Tuning a minibinder against a Hyphomicrobiales thioesterase

The target, a thioesterase from Hyphomicrobiales (possibly one domain of the full protein): MTKRTLAEEPRLACRALFPHWRPAVVRHSDLDPHGHVTNSVFAAWLDDGRYALLREVLRPLLPPDDLPALASLTVDFSREINFGDAPEIGTAVLRLGARSIVMGQGLFVGDSCAASAHSVTVVMDGRTRRARPLTEAERTALGRFGGRPE

The starting design, a minibinder of 66 residues: SRITMDVLWRPLPDGETSRLTLRLTSADGEHTVDYVGPAEAVQASRREAMRELMRRAFAIVDEQNR

Predicted structure:
Amino acid sequence: MTKRTLAEEPRLACRALFPHWRPAVVRHSDLDPHGHVTNSVFAAWLDDGRYALLREVLRPLLPPDDLPALASLTVDFSREINFGDAPEIGTAVLRLGARSIVMGQGLFVGDSCAASAHSVTVVMDGRTRRARPLTEAERTALGRFGGRPE
Amino acid sequence: SRITMDVLWRPLPDGETSRLTLRLTSADGEHTVDYVGPAEAVQASRREAMRELMRRAFAIVDEQNR
């Protein structure tokens, strides 16, 4: 996979990068008329992967009204996924800014990477409805899911 | 191929509704999908609203790439 999805993380196409995994199931309703899983389903699976990590990590720490919110997503689509494949979603926290969680993802069938993604998530303050700085507890918890070293 | 999505949420001037806008950029151009609803409903179900808007937005791009 090309590094244009993430200039700083060329390993998005490699399973070894990812500390967090979630399976996906291909259903007949996921297929376009040509029998291939659609881009919208890829996006939904990638969203499932981000949510699973964020729920595991942030749910115990977030105030009740604060919510993670996706600010941007870039996806490189490389290969088709077909009925009968057993896709897996790899997710890693690549970088933490003052207010941002940068995550990388790969969508895999075996060792074959069908898509790579780069995303920015912020935490919205429930009272102000604006992005807020990450707390130290949040930064520490998210840091446990960094991309694995080569 | 590459698709980039930017997300904008903003309250509207009436103070009681909000707009959630997804802007998708691909090699074939730019598409926008909007949701307008009560500010509380947008906030309370933001993930599910986002998920549905993503589905609609990427489906538009899927249709154009046929």
């Amino acid at each position: 996979m090309t590094k244009r999805t993430l200039a700083e993380e060329p390993r998005l196409a490699c399973r070894a990068l990812f500390p967090h995994w979630r399976p996906a199931v291909v259903r007949h309703s996921d297929l376009d008329p040509h029998g291939h899983v659609t881009n919208s389903v890829f996006a939904a699976w990638l969203d499932d992967g981000r949510y699973a990590l964020l729920r595991e990590v942030l749910r115990p720490l977030l105030p009740p009204d604060d919510l993670p919110a996706l600010a941007s997503l870039t996806v490189d689509f490389s290969r088709e996924i077909n009925f009968g494949d057993a896709p897996e979603i790899g997710t890693a926290v690549l970088r933490l800014g003052a207010r941002s969680i940068v995550m990388g993802q790969g969508l895999f069938v075996g060792d074959s990477c069908a898509a790579s993604a780069h995303s920015v998530t912020v935490v919205m303050d429930g009272r102000t409805r604006r992005a807020r700085p990450l707390t130290e507890a949040e930064r520490t918890a998210l840091g446990r899911f960094g991309g694995r070293p080569e | 191929s590459r698709i980039t999505m930017d997300v904008l949420w903003r309250p509207l001037p009436d103070g009681e509704t909000s707009r959630l806008t997804l802007r998708l950029t691909s090699a074939d151009g730019e598409h926008t999908v909007d949701y307008v609803g009560p500010a509380e409903a947008v906030q309370a179900s933001r993930r599910e609203a986002m998920r549905e808007l993503m589905r609609r937005a990427f489906a538009i791009v899927d249709e154009q790439n046929r």

The site combines an exposed strand of the target, running from about L67 to F77, with a neighboring helix that presents N39, S40, A43, D47 and D48. The starting binder lays its first strand alongside the target's, so that binder S1, I3, M5 and V7 make backbone hydrogen bonds with target F77, V75, L73 and A71, respectively. The binder's helix covers the adjoining surface, where its R47 and R51 form salt bridges with the target's D47 and D48. A target loop carrying G126 and R129 borders one end of the site.

All the structures and outcomes here are computed predictions, and none is a laboratory measurement. Each mutant is made from the best design so far, the incumbent, and compared with it. Edits always refer to the binder.

1. Q43M changes a helix glutamine that only grazes the target's D65, L67, G126 and R129. Predicted binding is about the same, so the starting design remains the incumbent. The methionine settles against target L67, while binder R51 loses its contact with target A44. A new hydrophobic contact at the rim is apparently not enough to improve the interface as a whole.

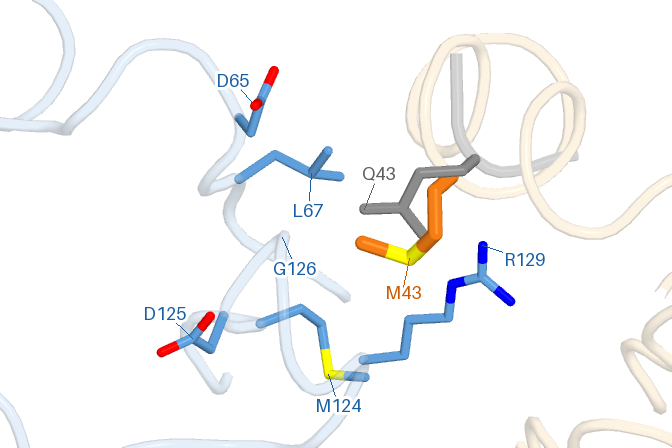
Q43M with target D65, L67, M124, D125, G126 and R129; in the close-ups the old side chain is gray, the new one orange and the target's residues blue. Each close-up shows one of several predicted models, with close polar atoms joined by dashes; the text follows the consensus of the predictions, so the two can differ.

2. V7S and R46F arrive together. In the binder's strand, V7 rests against target L70 and A71 and pairs with the A71 backbone; in its helix, R46 lies against target A69. The mutant is predicted to bind more tightly and becomes the incumbent. S7 keeps the pairing and adds a hydrogen bond to the backbone of target L70, while F46 covers target L67 as well as A69. Nearby, binder W9 gains contact with target L67 and M124, and binder Q43 now hydrogen-bonds to the backbone of target G126. An aromatic ring plausibly suits this nonpolar patch better than arginine, and a hydroxyl can satisfy an exposed backbone group, but this comparison cannot divide the credit.

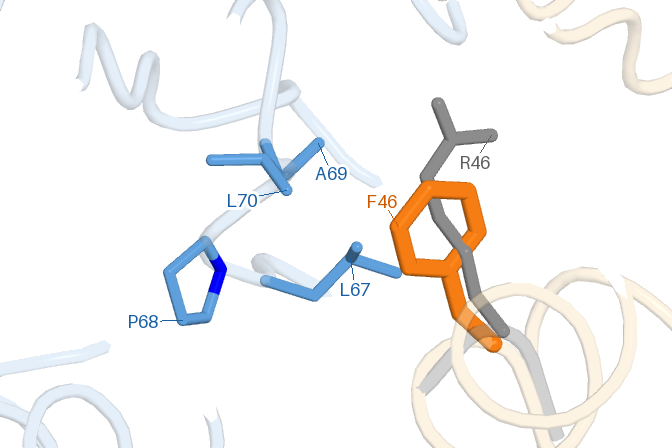
R46F with target L67, P68, A69 and L70.

3. Q43E puts a negative charge on a side chain that, in the incumbent, hydrogen-bonds to target R129 and to the backbones of target D65 and G126. The edit is expected to hurt, and it is dropped. The glutamate gives up those bonds for a salt bridge with target R59 and a contact with target L67, which binder W9 no longer reaches. Glutamine's amide can donate hydrogen bonds to backbone carbonyls and a carboxylate cannot, which may explain why the salt bridge is a poor trade.

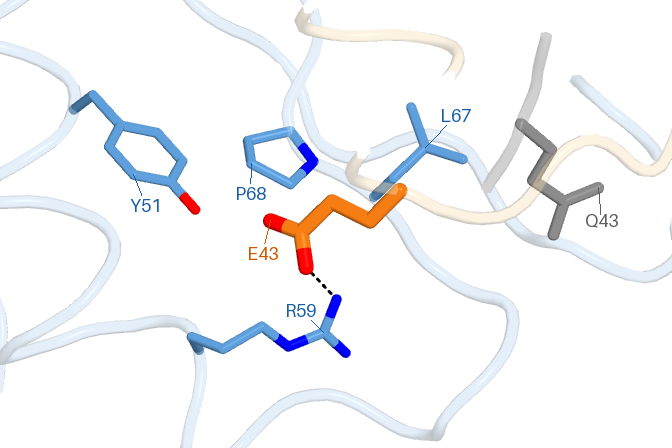
Q43E, with the old binder laid onto the new pose, near target Y51, R59, L67 and P68.

4. M54V shortens a helix residue that leans on target L70. The mutant is predicted to bind worse, leaving the incumbent in place. Valine only skims target A43 and L70. Binder M50 picks up L70 and binder F58 reaches target L73 and V75, but binder W9 loses target L67 and binder Q43 loses target G126. Methionine's length probably helps fill the space between the two proteins, and a beta-branched valine is also less comfortable in a helix.

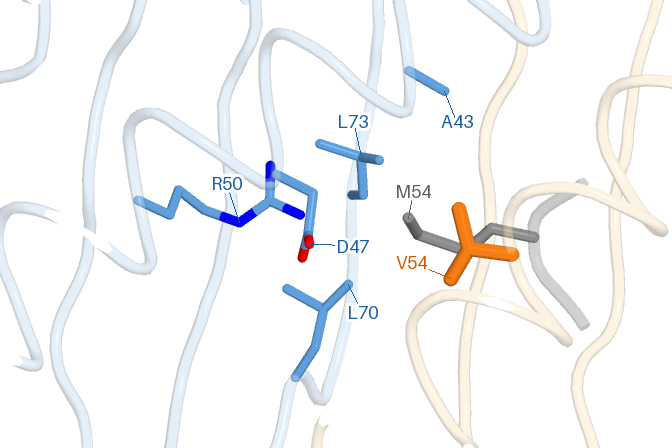
M54V with target A43, D47, R50, L70 and L73.

5. Q43D returns to the glutamine that bonds with target D65, G126 and R129, this time with a shorter acid. Predicted binding is weaker, and Q43 stays. The aspartate makes none of those bonds and sits only loosely near target L67 and P68, although binder R2 gains contact with target D76 and binder M50 with target L70. As with glutamate, the missing donor is a likely cause, here compounded by shorter reach. Methionine cannot make these bonds either, but it was tried before the glutamine had formed them.

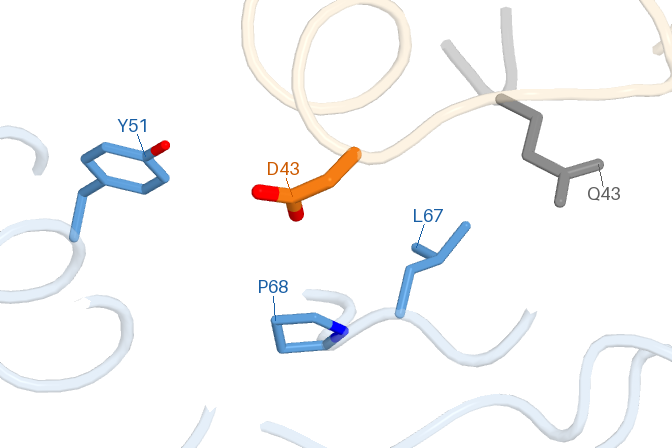
Q43D, with the old binder laid onto the new pose, near target Y51, L67 and P68.

6. P11L replaces a proline in the binder's first strand that has no lasting contact with the target. The predicted effect is positive, and this mutant takes over as the incumbent. The leucine merely brushes target R129, and binder Q43 loses some contact with target G126, so the contacts do not explain the gain. One possibility lies within the binder: leucine restores a backbone NH and suits a strand better than proline does.

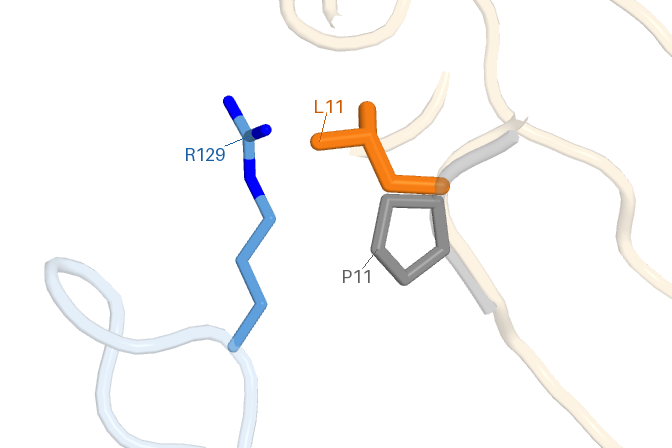
P11L with target R129.

7. I3L is combined with Q43E. Binder I3 pairs with the backbone of target V75 and sits against target F77, while Q43 bonds to target D65, G126 and R129. Predicted binding is much weaker, and neither edit is kept. L3 retains the isoleucine's contacts, and E43 forms a salt bridge with target R129 but loses the bonds to the target's backbone. Since Q43E was unfavorable alone, it probably contributes. Leucine's lower preference for strands may add to the cost, though I3L is not tested separately.

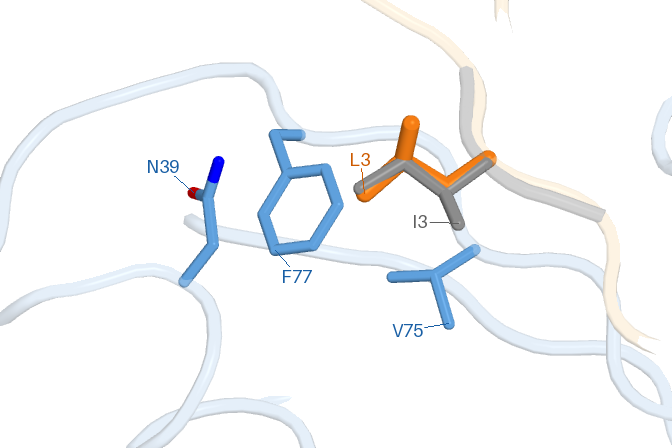
I3L with target N39, V75 and F77.

8. S7V restores the original valine in place of a serine that hydrogen-bonds to the backbone of target L70 and pairs with target A71. This mutant is predicted to bind more weakly, so the incumbent keeps its serine. Valine preserves the pairing and touches both target residues, but the bond to L70 disappears, and binder W9 loses target R129. Because F46 is present on both sides of the comparison, serine has a predicted benefit of its own, most likely through its hydroxyl.

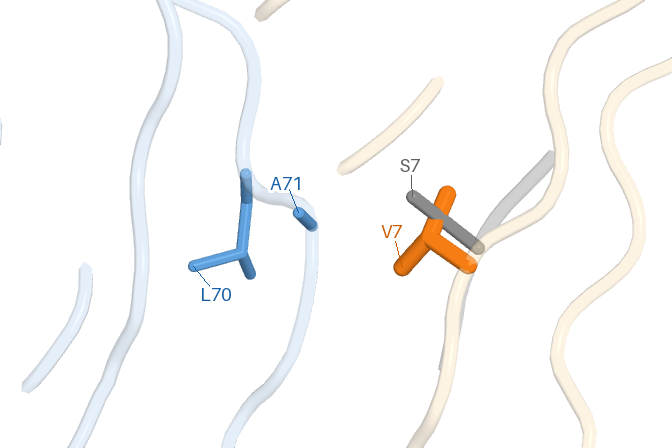
S7V with target L70 and A71.

9. M50H alters a helix methionine that makes only glancing contact with target L70. The design is predicted to bind better, and H50 joins the incumbent. The histidine sits properly against L70, and binder S7 gains contact with target A71. A compact, flat ring may offer the leucine a steadier surface than a flexible methionine does. No hydrogen bond or salt bridge from the histidine to the target appears, so shape is the likelier explanation.

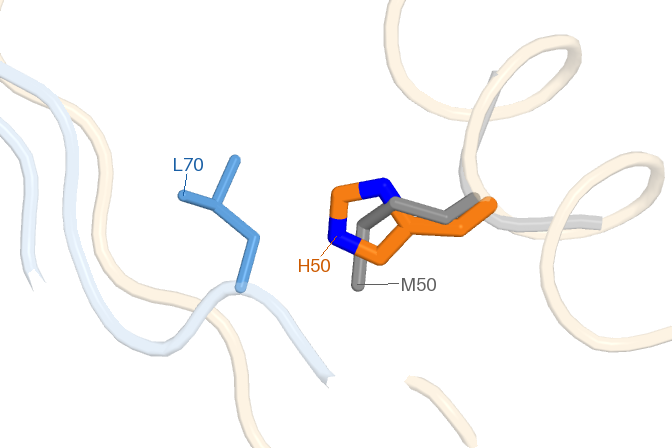
M50H with target L70.

10. L11P puts proline back where leucine lightly touches target R129. The predicted effect is strongly negative, and L11 is retained. Proline again makes no stable contact with the target. Binder S7 loses its close fit against target A71, while binder E40 gains a salt bridge with target R129 and binder F58 gains contact with target F77. Both directions of this swap now favor leucine, which supports the idea that position 11 matters through the shape or stability of the binder's strand.

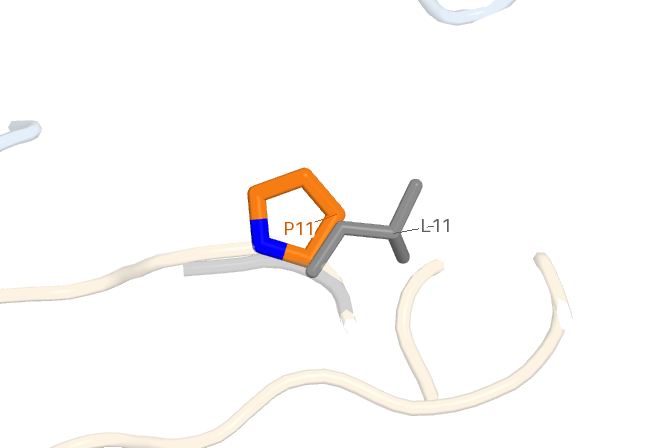
L11P, with the old binder laid onto the new pose and no target residue close enough to draw.

11. S7V is tried again, now with H50 present and the serine both bonded to the backbone of target L70 and nestled against target A71. Predicted binding is far weaker, and the incumbent stands. Valine again keeps the strand pairing but cannot make the side-chain hydrogen bond. Binder M5 also loses target L70, binder F46 loses target L67, and binder R2 loses target T5. New hydrogen bonds from binder T4 to target T74 and binder D62 to target N39 do not compensate. The small polar residue seems to help seat its neighbors too.

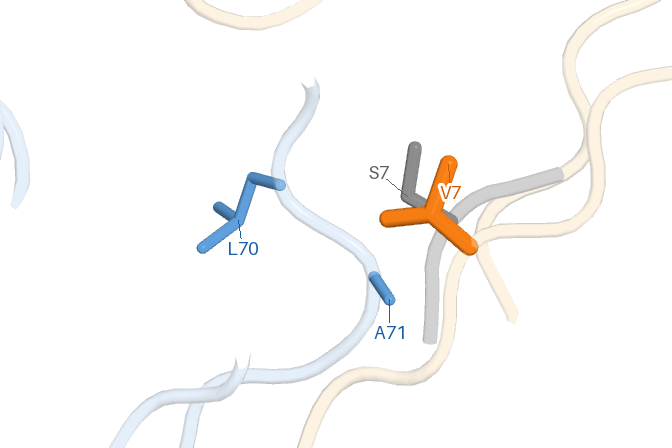
S7V with target L70 and A71.

12. E40L and R55K change two helix residues at the margins: binder E40 just reaches target R129, and binder R55 just reaches target S40. Together they are expected to hurt a great deal, and both are discarded. L40 has no persistent target contact, and K55 stays marginal. The pose shifts, however, and the strand pairing slips by two residues: binder I3 now pairs with target F77, and binder M5 with target V75. The lost register probably matters, but the local contacts do not reveal which edit causes it or why.

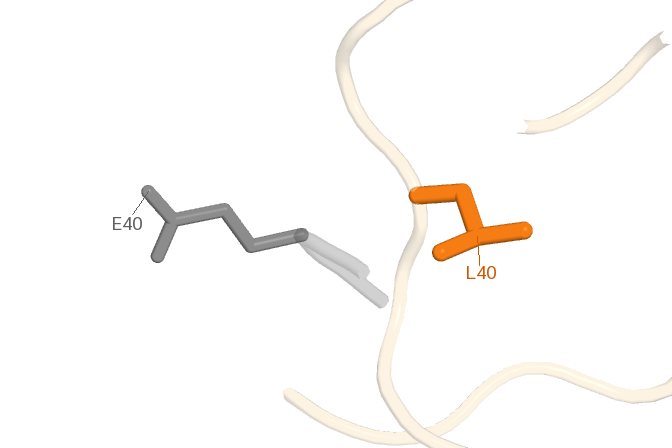
E40L, with the old binder laid onto the new pose and no target residue near enough to show.

13. F58I swaps out a helix phenylalanine that lies across the target's N39, S40 and A43. The mutant is predicted to bind much worse, so F58 remains. Isoleucine still meets N39 and S40 but falls short of A43. Elsewhere, binder D62 loses contact with target T38 and binder Q43 loses its bond to target G126, although D62 gains a hydrogen bond to target N39. The broad ring probably covers this stretch of target helix in a way that a smaller, branched side chain cannot.

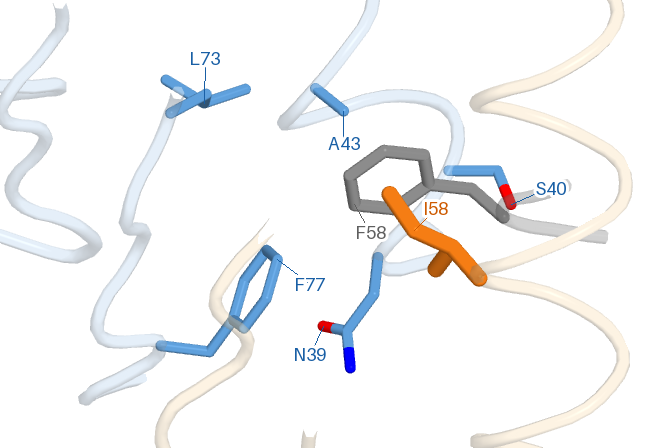
F58I with target N39, S40, A43, L73 and F77.

14. I3P places proline in the paired strand, where isoleucine shares backbone hydrogen bonding with target V75 and rests against target F77. Predicted binding is much weaker, and the edit is set aside. The binder adopts a different pose, in which P3 still touches F77 but pairs with that residue's backbone in place of V75. Proline has no backbone NH to donate, so it likely cannot sustain the original pairing.

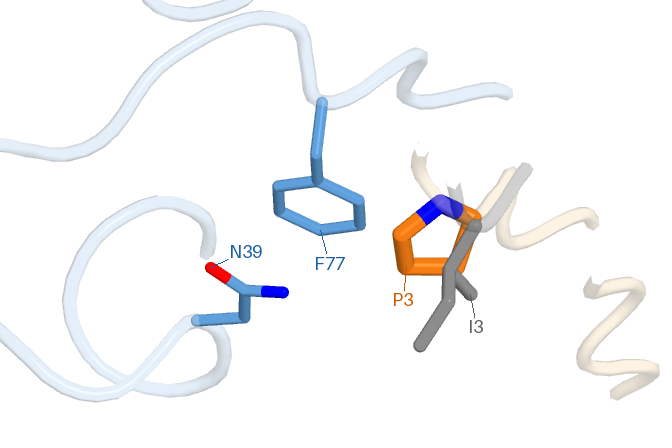
I3P, with the old binder laid onto the new pose, near target N39 and F77.

15. R66Y changes the binder's last residue, which leans against target P33. Predicted binding is essentially unchanged, and the incumbent keeps its arginine. Tyrosine holds on to P33 and also reaches target D32. The end of a chain is often mobile, which may be why the extra contact counts for little.

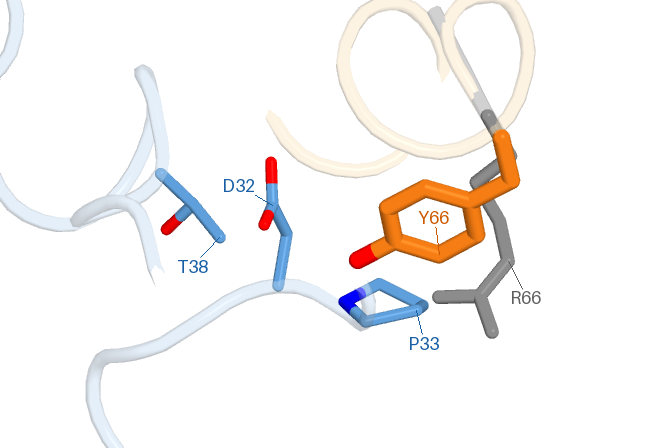
R66Y with target D32, P33 and T38.

16. A39Y and E40Q alter adjacent helix residues, both only faintly in touch with target R129. The pair is predicted to bind more weakly and is not adopted. Y39 lies against R129, while Q40 remains peripheral. Binder L11 and the backbone of binder G15 also engage R129, but binder Q43 loses its hydrogen bonds to that arginine and to target G126. The new contacts may draw R129 away from a more useful arrangement, though the two edits cannot be judged separately.

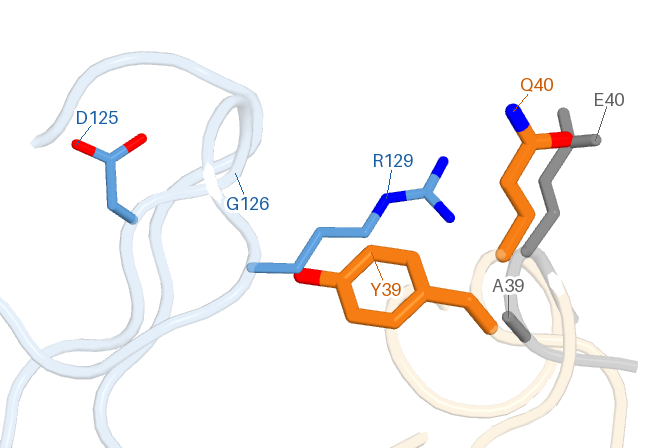
A39Y and E40Q with target D125, G126 and R129.

The best design overall is the mutant from step 9, which carries V7S, P11L, R46F and M50H: SRITMDSLWRLLPDGETSRLTLRLTSADGEHTVDYVGPAEAVQASFREAHRELMRRAFAIVDEQNR

It is predicted to bind far better than the starting design, and its interface is modelled with confidence.

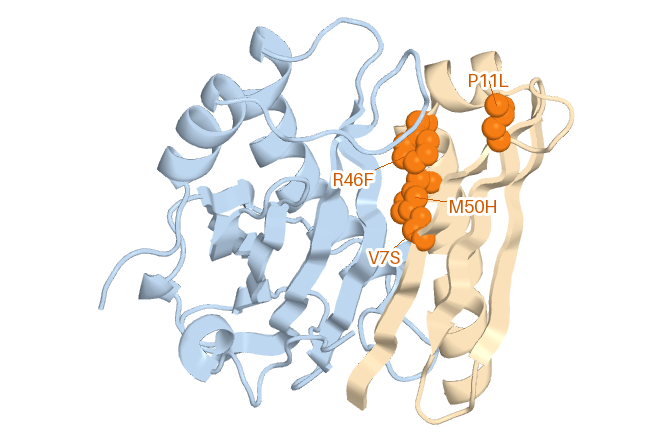
The whole final complex, with the target in pale blue, the binder in pale orange and the side chains that differ from the start as orange spheres.

The predictions favor a binder that extends the target's sheet in the original register, with binder positions 1, 3, 5 and 7 paired to target F77, V75, L73 and A71. Along that strand, they favor keeping isoleucine at 3 against target F77, a small hydroxyl at 7 for the backbone of target L70, and leucine over proline at 11, even though that residue hardly meets the target.

On the binder's helix, the favored residues are a neutral amide at 43 for target G126 and R129, histidine at 50 against target L70, methionine over valine at 54, and a broad aromatic ring at 58 over target N39, S40 and A43. F46 covers target L67 and A69, though its benefit is never isolated. The best design also retains salt bridges from binder R2 to target D76 and from binder R47 and R51 to target D47 and D48, along with hydrogen bonds from binder D62 to target N39 and S40; none of those positions is edited here.

The predictions argue against proline at 3 or 11, valine at 7, acids at 43, and smaller branched residues at 54 or 58. Both double edits involving position 40 are also predicted to hurt, and added contact at the binder's tail brings no expected gain.